# A Minibinder Against a Bacterial MGMT Family Protein

The target is an MGMT family protein from Bacteria, and the sequence shown may be one domain of it. The binder is a minibinder of 90 residues.

Target sequence: MREASGATNLTGHPSPAKEPSSKRAAFYASVFALVAQIPLGRVTTYGTIAHTLGKPNGARSVGWALNIAPLEASLPCHRVVNRDGFLSGGWHWGHPDVMAELLMDEGVPFVEPHRVDLRACLWIPDEIEY

Starting binder sequence: MREERRRFLILIAKILQIPKNGSDVEAFLRLLEELGERVDARGNPSMEDPFRRAEEYAEKFVESLGDPDAAFFYYRKFERAMIEIVRRAR

Backbone model:
Amino acid sequence: MREASGATNLTGHPSPAKEPSSKRAAFYASVFALVAQIPLGRVTTYGTIAHTLGKPNGARSVGWALNIAPLEASLPCHRVVNRDGFLSGGWHWGHPDVMAELLMDEGVPFVEPHRVDLRACLWIPDEIEY
Amino acid sequence: MREERRRFLILIAKILQIPKNGSDVEAFLRLLEELGERVDARGNPSMEDPFRRAEEYAEKFVESLGDPDAAFFYYRKFERAMIEIVRRAR
């Protein structure tokens, strides 16, 4: 990695974002495709996604993918929570309350203001047959 | 309508994210105008004051982009008004 950013603010330009390799890009695409399948009213976890895609230790990598995900109705990234049910990605939605409202509107049950009831709403992709 | 509410919330999320991703002023103001149209269409009087405040703080935020402390101050006010809209849309 070329060092260009840490010591200076280059005329108002931050260092270029690290470009994903072709393998990283394929992984991100797989994350987005799986997220698109999460049913309304259900949630899954970063670890569940990572495990399903063959990277059982890849929950952080899933988080990185979701941090760059577009905010679109067809890509329900708000349905991904951490293993304890917390809305740890809430700031991707501008504010955790927005993520919470999206989930509450879909009928996802909460045990705390920013923690969903995983026992009631967890979705596991490996049961995918319609 | 759950789908209308979902699109409304996603629009709010997009607006809140633009300043965090480099402050594309044209997109920010365009989406805020779209939000105003949706607030009007919902016909909920309780959203009128928070939306008016959001517009006022958005203008001050944009005017303050050359002053990080002022921009942060007005963005926080803007953010608070937007969350009030979210709560009133329940």
């Amino acid at each position: 990695m070329r060092e260009a950013s840490g010591a200076t603010n280059l005329t108002g330009h931050p260092s270029p974002a690290k470009e994903p390799s072709s393998k990283r890009a394929a992984f991100y695409a797989s994350v987005f495709a799986l997220v698109a399948q999460i049913p309304l009213g259900r949630v899954t976890t970063y670890g569940t996604i990572a495990h399903t895609l063959g990277k059982p230790n890849g929950a952080r990598s899933v988080g990185w993918a979701l941090n760059i995900a577009p905010l679109e109705a067809s890509l329900p990234c708000h349905r991904v929570v951490n293993r304890d049910g917390f809305l740890s990605g809430g700031w991707h939605w501008g504010h955790p309350d927005v993520m919470a409202e999206l989930l509450m509107d879909e009928g996802v049950p909460f045990v705390e203001p920013h923690r969903v009831d995983l026992r009631a709403c967890l979705w596991i992709p490996d049961e995918i047959e319609y | 309508m759950r789908e209308e509410r979902r699109r409304f919330l996603i629009l709010i999320a997009k607006i809140l994210q633009i300043p965090k991703n480099g402050s594309d002023v044209e997109a920010f103001l365009r989406l805020l105008e779209e939000l105003g149209e949706r607030v009007d269409a919902r016909g909920n009087p309780s959203m009128e004051d928070p939306f008016r405040r959001a517009e006022e703080y958005a203008e001050k935020f944009v005017e303050s982009l050359g002053d990080p402390d002022a921009a942060f101050f007005y963005y926080r006010k803007f953010e608070r008004a937007m969350i009030e809209i979210v709560r009133r849309a329940r």

Nothing here was measured in a binding experiment: the structures and the effects of the mutations alike are the output of a structure prediction model.

Round 1. Three mutations enter the first helix of the parent, the best design so far and here the starting one: p.Arg6Tyr, p.Lys14Met and p.Lys20Phe. Together they are predicted to weaken binding, so the parent stays. Arg6 forms a salt bridge with target Glu106, although it also lies near the like-charged target Arg79; Tyr6 rests on target Leu102 instead. Met14 still touches target Leu71 but loses a hydrogen bond to its backbone. Lys20 hydrogen-bonds to the backbone of target Gly94, and Phe20 finds no lasting partner. Lost polar contacts may explain the result, but the three changes cannot be separated.

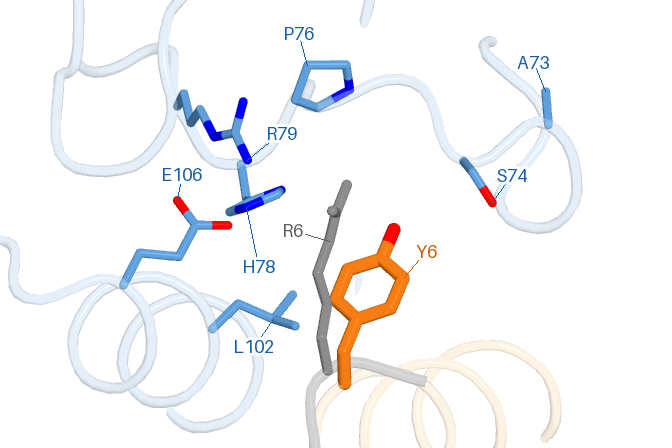
Close-up of p.Arg6Tyr, with the old side chain in gray, the new one in orange and target residues including Arg79, Leu102 and Glu106 in blue. Each close-up shows one of several predicted models, with close polar atoms joined by dashes; the discussion ignores those that don't recur across predictions.

Round 2. A single mutation, p.Leu16Gln, changes the first helix. It is expected to reduce affinity sharply, and the parent is kept. In the parent, Leu16 sits against target Gly94, in a loop. With Gln16 the model no longer settles on a reliable placement for the binder, so no new contacts can be read. A likely reason is that a polar amide replaces a greasy side chain where the parent makes a nonpolar contact.

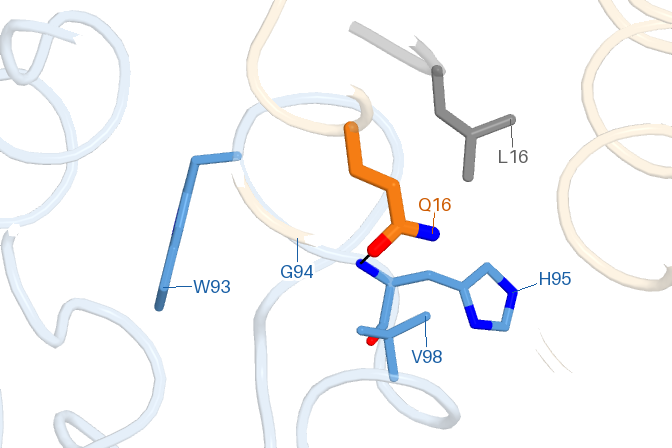
Close-up of p.Leu16Gln with target residues Trp93, Gly94, His95 and Val98.

Round 3. The mutation is p.Ile83Glu, in the fourth helix. It comes out far behind in the prediction, and the parent is unchanged. Ile83 lies against target His95 and Asp97. The complex with Glu83 is not modelled with any certainty. Glutamate is negatively charged, as is Asp97, so repulsion probably adds to the loss of a nonpolar side chain.

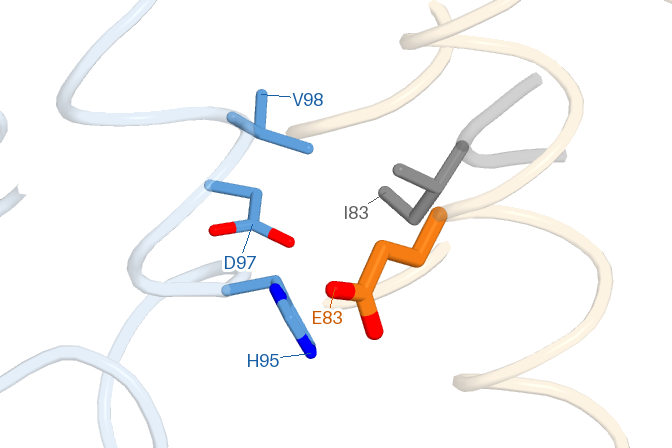
Close-up of p.Ile83Glu with target residues His95, Asp97 and Val98.

Round 4. Also in the fourth helix, p.Glu79Gln replaces an acid with its neutral amide. The predicted affinity is essentially unchanged, and the parent remains in place. Glu79 rests on target His95. Gln79 does the same and adds a hydrogen bond to the backbone of target Gly94, while Gln17 and Lys20 of the binder lose hydrogen bonds to the backbones of target Trp91 and Gly94. The gain and losses may roughly cancel, which would suggest that the negative charge itself matters little here.

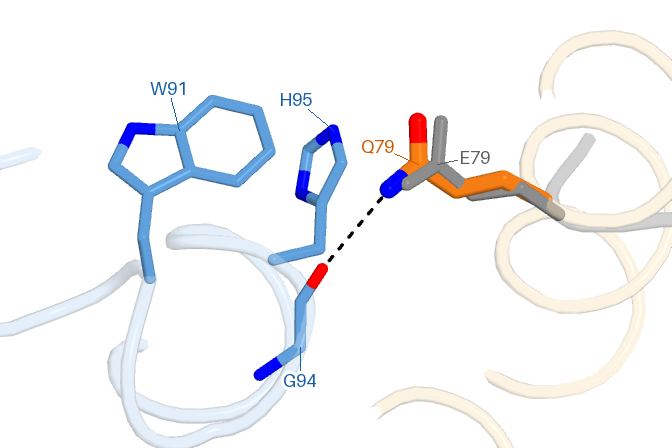
Close-up of p.Glu79Gln with target residues Trp91, Gly94 and His95.

Round 5. Near the start of the first helix, the mutation is p.Arg5His. It is predicted to leave binding about as it was, and the parent carries on. Arg5 forms salt bridges with target Glu101 and Asp105, both on a helix; His5 only grazes Asp105. Two salt bridges disappear at no visible cost, perhaps because charged groups at a surface give up favorable contact with water when they pair.

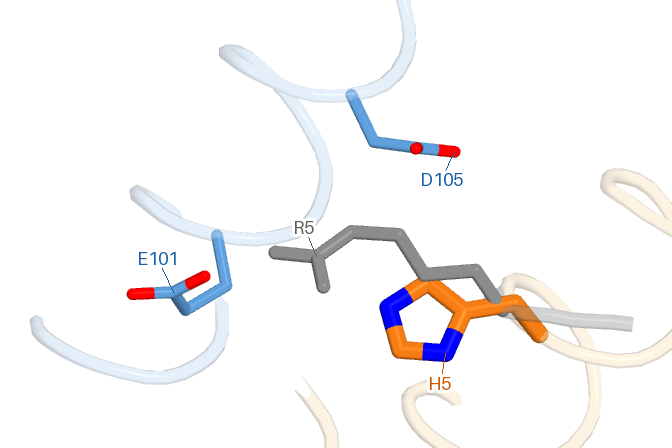
Close-up of p.Arg5His with target residues Glu101 and Asp105.

Round 6. The mutation p.Leu9Ser is again in the first helix. It is predicted to destabilize the complex severely, so the parent stands. Leu9 lies against target Glu101 and Leu102. Once serine takes its place, the predicted pose is too uncertain to interpret. Serine is both smaller and more polar, and it probably cannot replace leucine's nonpolar contact with Leu102.

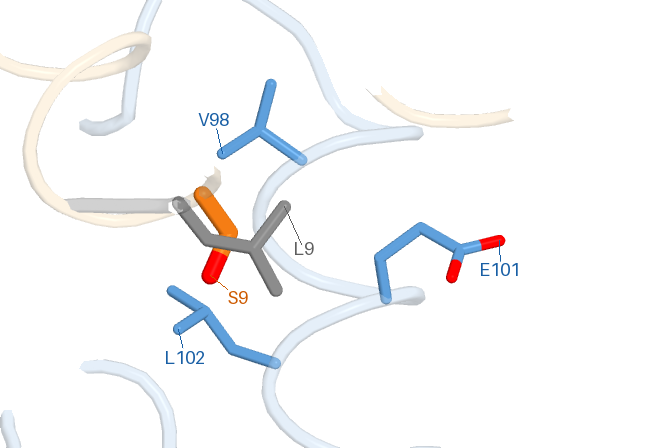
Close-up of p.Leu9Ser, the variant laid onto the earlier design's pose, with target residues Val98, Glu101 and Leu102.

Round 7. The mutation p.Lys14Asn shortens a side chain in the middle of the first helix. It is predicted to strengthen binding, and Asn14 is carried forward in a new parent. Lys14 contacts target Leu71 and hydrogen-bonds to its backbone; Asn14 keeps only the contact. Nearby, Ile10 moves from target Ala73 to Leu102, and Gln17 exchanges a hydrogen bond to the backbone of Trp91 for one to that of Asn67, while also touching Trp93. The benefit may therefore come from the neighbors, since Asn14 itself makes fewer contacts than the lysine did.

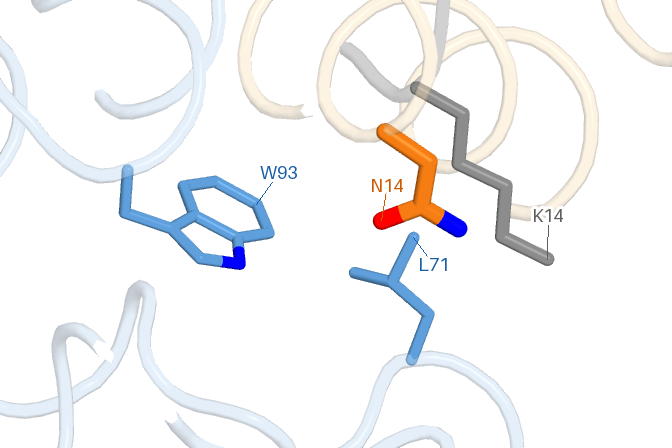
Close-up of p.Lys14Asn with target residues Leu71 and Trp93.

Round 8. Three mutations are combined: p.Leu16Lys in the first helix, p.Asp24Ala in a loop and p.Ile83Leu in the fourth helix. The set is expected to hurt badly, and the parent holds. Leu16 contacts target Gly94, Ile83 contacts target His95 and Asp97, and Asp24 touches nothing on the target. No dependable pose emerges for the variant. Lysine puts a charge where leucine made a nonpolar contact, a plausible cause given the result of p.Leu16Gln, though this round does not isolate it.

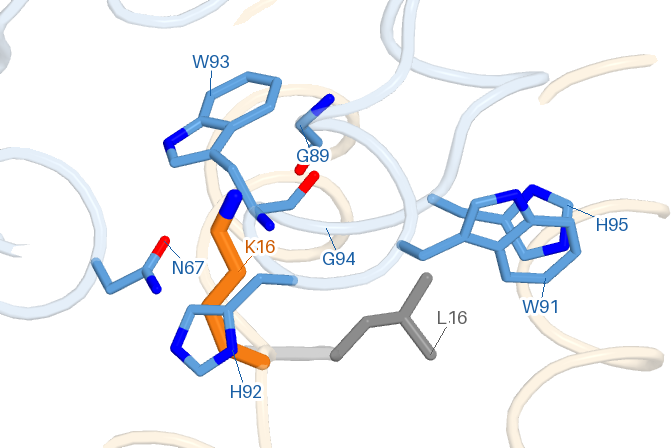
Close-up of p.Leu16Lys, the variant laid onto the earlier design's pose, with target residues including His92, Trp93, Gly94 and His95.

Round 9. The mutation p.Gln17Tyr brings an aromatic ring to the first helix. The prediction shows no real difference, and the parent is retained. Gln17 hydrogen-bonds to the backbone of target Asn67 and touches Trp93. Tyr17 keeps both and also reaches target Leu71 and His92, as well as the side of Asn67. The contacts do not explain why this larger footprint brings no gain; it is a reminder that more contacts need not mean tighter predicted binding.

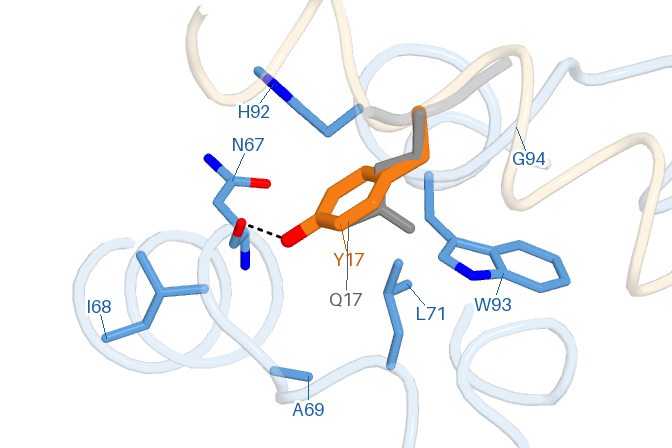
Close-up of p.Gln17Tyr with target residues including Asn67, Leu71, His92 and Trp93.

Round 10. The mutations are p.Ala13Ile and p.Leu16Phe in the first helix and p.Val86Arg in the fourth. Together they are predicted to weaken binding greatly, and the parent does not change. Ile13 keeps Ala13's contact with target Trp93 and adds Val98; Phe16 keeps Gly94 and adds Trp93; Arg86 leaves Glu101 for a salt bridge with Asp97. Yet the binder shifts, and Arg5, Gln17 and Lys20 each lose a polar contact. The added bulk may force that shift, but which mutation is responsible remains open.

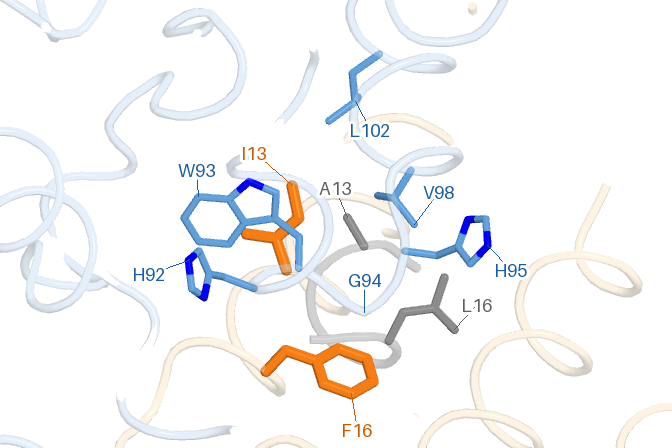
Close-up of p.Ala13Ile and p.Leu16Phe with target residues including Trp93, Gly94, His95 and Val98.

Round 11. Three first-helix mutations arrive together: p.Gln17Phe, p.Ile18Glu and p.Lys20Ala. The combination falls far behind in the prediction, and the parent continues. Gln17 and Lys20 hydrogen-bond to target backbone, at Asn67 and at Trp91 and Gly94 respectively, while Ile18 contacts target Leu71. The variant's pose cannot be trusted. A charged glutamate facing Leu71 is a reasonable suspect, but nothing here separates it from the other two.

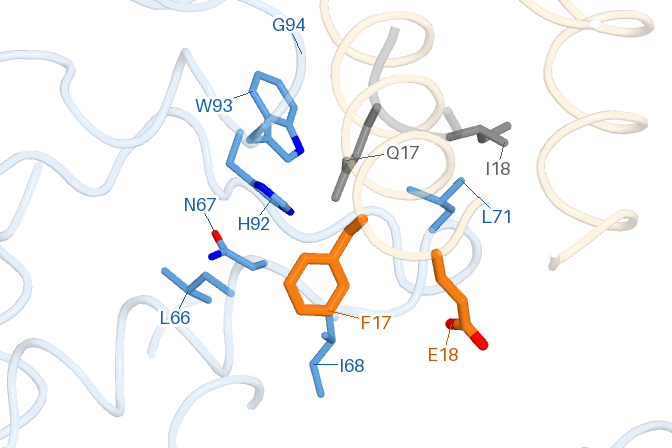
Close-up of p.Gln17Phe and p.Ile18Glu, the variant laid onto the earlier design's pose, with target residues including Asn67, Leu71 and Trp93.

Round 12. The first helix receives p.Arg6His and p.Leu9Ala, and a loop receives p.Asp24Glu. The trio is predicted to destabilize the complex strongly, leaving the parent as it was. Arg6 pairs with target Glu106 and touches Leu102, Leu9 contacts Glu101 and Leu102, and Asp24 has no target partner. The model gives no clear view of the altered interface. Alanine is much smaller than leucine, so a lost nonpolar contact at position 9 probably contributes, in keeping with p.Leu9Ser, although Arg6 changes too.

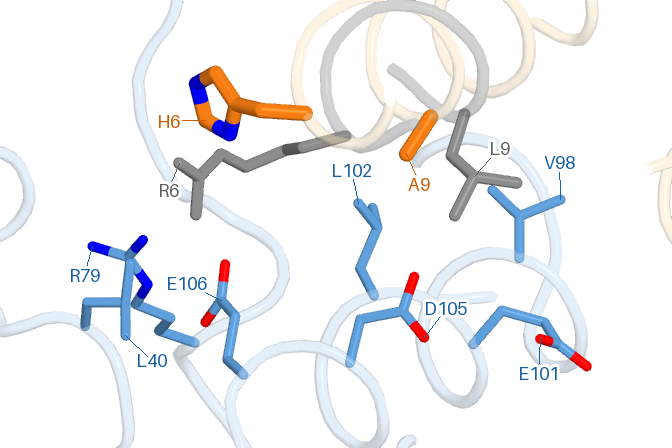
Close-up of p.Arg6His and p.Leu9Ala, the variant laid onto the earlier design's pose, with target residues including Arg79, Glu101, Leu102 and Glu106.

Round 13. One mutation, p.Glu79Phe, falls in the fourth helix. It is expected to reduce affinity by a wide margin, and the parent survives. Glu79 rests on target His95, but with Phe79 the prediction loses its hold on how the partners fit together. As glutamine is tolerated here, loss of charge is an unlikely cause; the size and greasiness of phenylalanine are more probable ones.

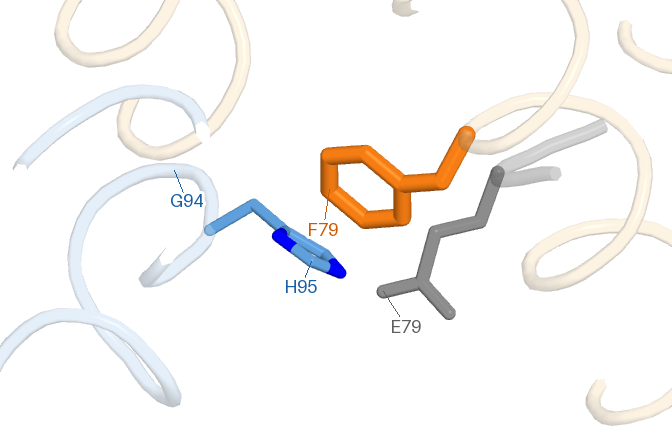
Close-up of p.Glu79Phe, the variant laid onto the earlier design's pose, with target residues Gly94 and His95.

Round 14. The first helix takes p.Arg5Lys, p.Gln17Ile and p.Lys20Thr. The set comes out behind in the prediction, and the parent is not replaced. Lys5 preserves the salt bridges with target Glu101 and Asp105, and in a shifted pose Arg2 gains one with Asp105. Ile17 touches target Asn67 and Trp93 but has lost the hydrogen bond to Asn67's backbone. Thr20 gives up Lys20's hydrogen bonds to the backbones of Trp91 and Gly94 and only skims Asn9 and Thr11. Lost hydrogen bonding at 17 and 20 is the likelier explanation, with the share of each unknown.

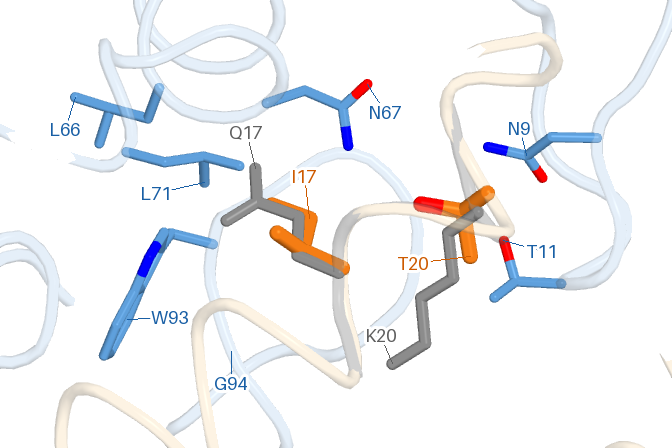
Close-up of p.Gln17Ile and p.Lys20Thr, the old binder laid onto the new pose, with target residues including Asn9, Thr11, Asn67 and Trp93.

Round 15. Two mutations, p.Ile10Met and p.Ala13Gly, are in the first helix, and p.Met82Leu is in the fourth. Together they are predicted to strengthen binding by a large margin, and all three pass into a new parent. Met10 keeps Ile10's contact with target Leu102 and adds Trp93. Gly13 is only loosely near Trp93, and residue 82 touches no target residue before or after. The pose shifts: Asn14 now hydrogen-bonds to Trp93, Leu16 reaches His95, and Gln17 bonds to Asn67 itself rather than its backbone, while Lys20 loses contacts with Trp91 and His92. Glycine's small size may let the helix settle differently, but the gain belongs to the set.

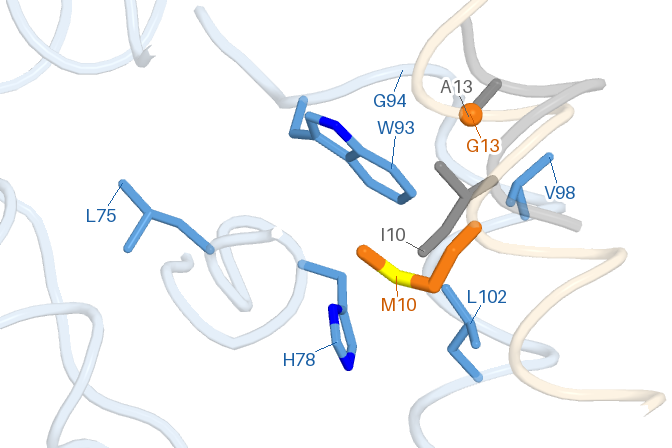
Close-up of p.Ile10Met and p.Ala13Gly with target residues including His78, Trp93, Val98 and Leu102.

Round 16. The mutations are p.Gln17Thr and p.Ile18Leu in the first helix and p.Ile83Leu in the fourth. As a group they are expected to hurt, and the parent stays put. Thr17 retains a hydrogen bond to the backbone of target Gly94 but loses the one to Asn67. Leu18 still meets Leu71. Leu83 keeps His95 but not Asp97, and elsewhere Leu16 loses His95 and Lys20 its hydrogen bond to His92. Threonine's shorter side chain may account for part of this; the rest is unresolved.

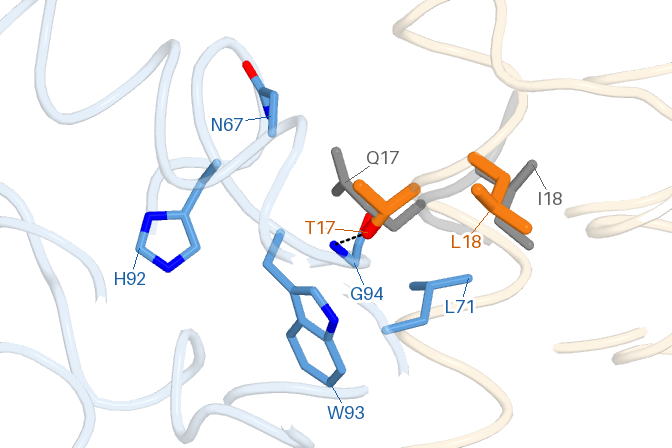
Close-up of p.Gln17Thr and p.Ile18Leu with target residues including Asn67, Leu71, Trp93 and Gly94.

Round 17. The first helix carries p.Arg5Lys, p.Met10Tyr and p.Gly13Ala. The prediction puts this set far behind, and the parent is kept. Lys5 now only brushes target Glu101 and Asp105. Tyr10 stays on Trp93 but trades Leu102 for His78, and Ala13 contacts Trp93 more firmly than Gly13 did. Asn14 loses its hydrogen bond to Trp93, and Asn21 its contact with Asn67. The bulkier residues at 10 and 13 may disturb the fit around Trp93, though neither is tested alone.

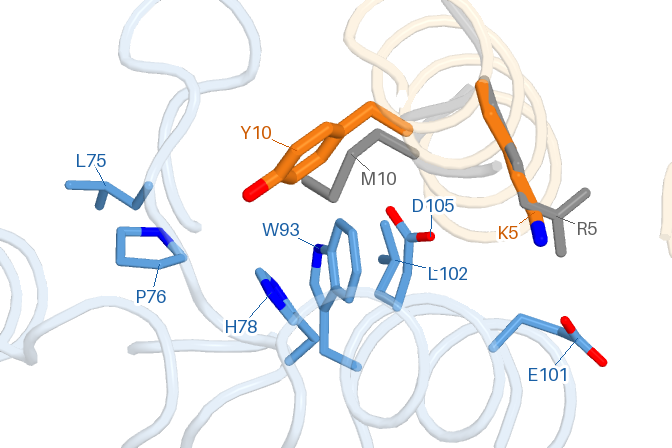
Close-up of p.Met10Tyr and p.Arg5Lys with target residues including His78, Trp93, Glu101 and Leu102.

Round 18. The mutations are p.Arg5Gln and p.Ile18Phe in the first helix and p.Arg87Gln in the fourth. The combination is predicted to weaken binding heavily, so the parent persists. Gln5 forms no salt bridge and merely approaches target Asp105. Phe18 loses Ile18's contact with Leu71, and Gln87 loses a glancing approach to Asp97. The pose moves as well. Two positive charges vanish opposite acidic residues, which may contribute, but p.Arg5His cost nothing in an earlier parent, so Arg5 alone is a doubtful explanation.

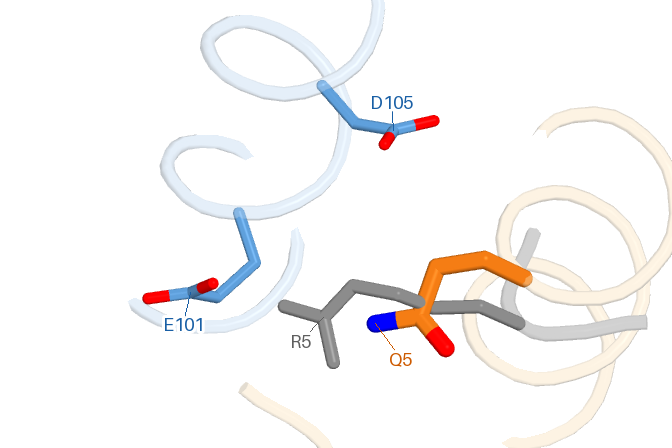
Close-up of p.Arg5Gln with target residues Glu101 and Asp105.

Round 19. The mutations are p.Lys20His at the end of the first helix, p.Asn21Asp in the following loop and p.Ala27Leu in the second helix. The set is predicted to destabilize the complex greatly, and the parent remains the best design. Lys20 hydrogen-bonds to target His92 and to the backbones of His92 and Gly94; Asn21 hydrogen-bonds to the backbone of Asn67 and touches Ile68. Both replacements lose every lasting target contact, and Leu27 comes only loosely near Leu71 in a shifted pose. The lost polar contacts fit the outcome, without showing which mutation begins the change.

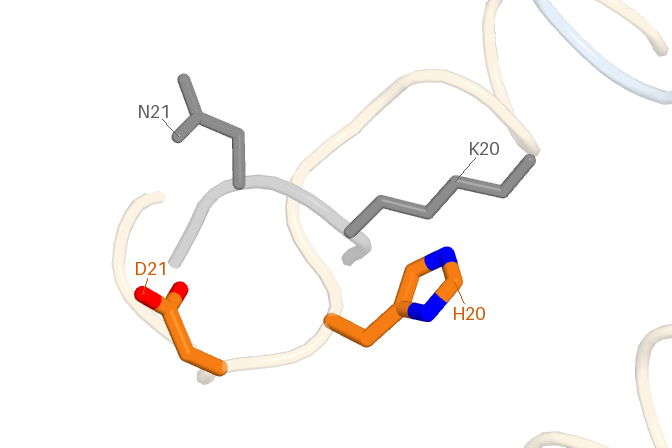
Close-up of p.Lys20His and p.Asn21Asp, the old binder laid onto the new pose, with no target residue close enough to be drawn.

The best design overall is the parent from round 15. It differs from the start by p.Ile10Met, p.Ala13Gly, p.Lys14Asn and p.Met82Leu, and is predicted to bind far more strongly.

Final binder sequence: MREERRRFLMLIGNILQIPKNGSDVEAFLRLLEELGERVDARGNPSMEDPFRRAEEYAEKFVESLGDPDAAFFYYRKFERALIEIVRRAR

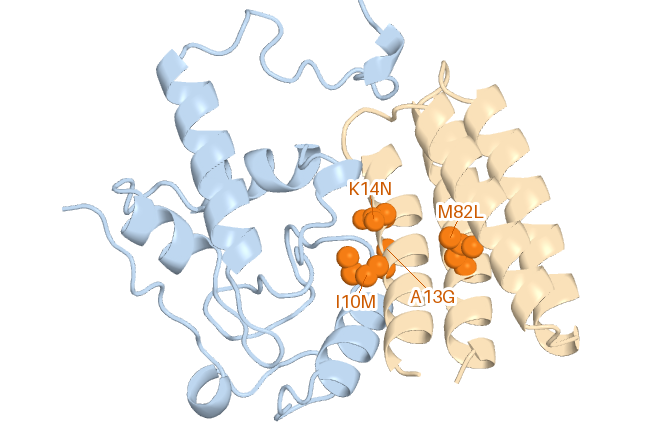
The whole final complex, with the target in pale blue, the binder in pale orange and the side chains that differ from the start as orange spheres.

## What this target wants from a binder

The predictions favor a first helix that offers nonpolar side chains to the target's Leu71, Trp93 and Leu102, flanked by polar ones that hydrogen-bond to its loops, with a smaller contribution from the fourth helix.

Leucine at 9 and 16 and isoleucine at 83 have the clearest support, since one polar substitution at any of them is enough to spoil the prediction. Larger is not safer: phenylalanine at 16 appears only in a failing set, as does leucine at 83. Ile18, against Leu71, is best left alone, though it was never tested singly.

Position 14 favors asparagine over lysine. Methionine at 10 and glycine at 13 succeed together, with leucine at 82, so their separate worth is unknown; bulkier choices at 10 and 13 appear only in sets that lose.

Polar side chains suit 17, 20 and 21, near Asn67, His92 and Gly94. Position 17 accepts tyrosine without gain, while every change at 20 or 21 belongs to a losing combination. At 79, beside His95, glutamate and glutamine serve equally, but phenylalanine does not.

Arg5 and Arg6 face the acidic Glu101, Asp105 and Glu106. Their charge looks sensible, yet histidine at 5 costs nothing, so salt bridges here seem less decisive than the nonpolar contacts. What the predictions advise against is polarity or charge at 9, 16 and 83, a bulky aromatic at 79, and judging a mutation by how many contacts it adds.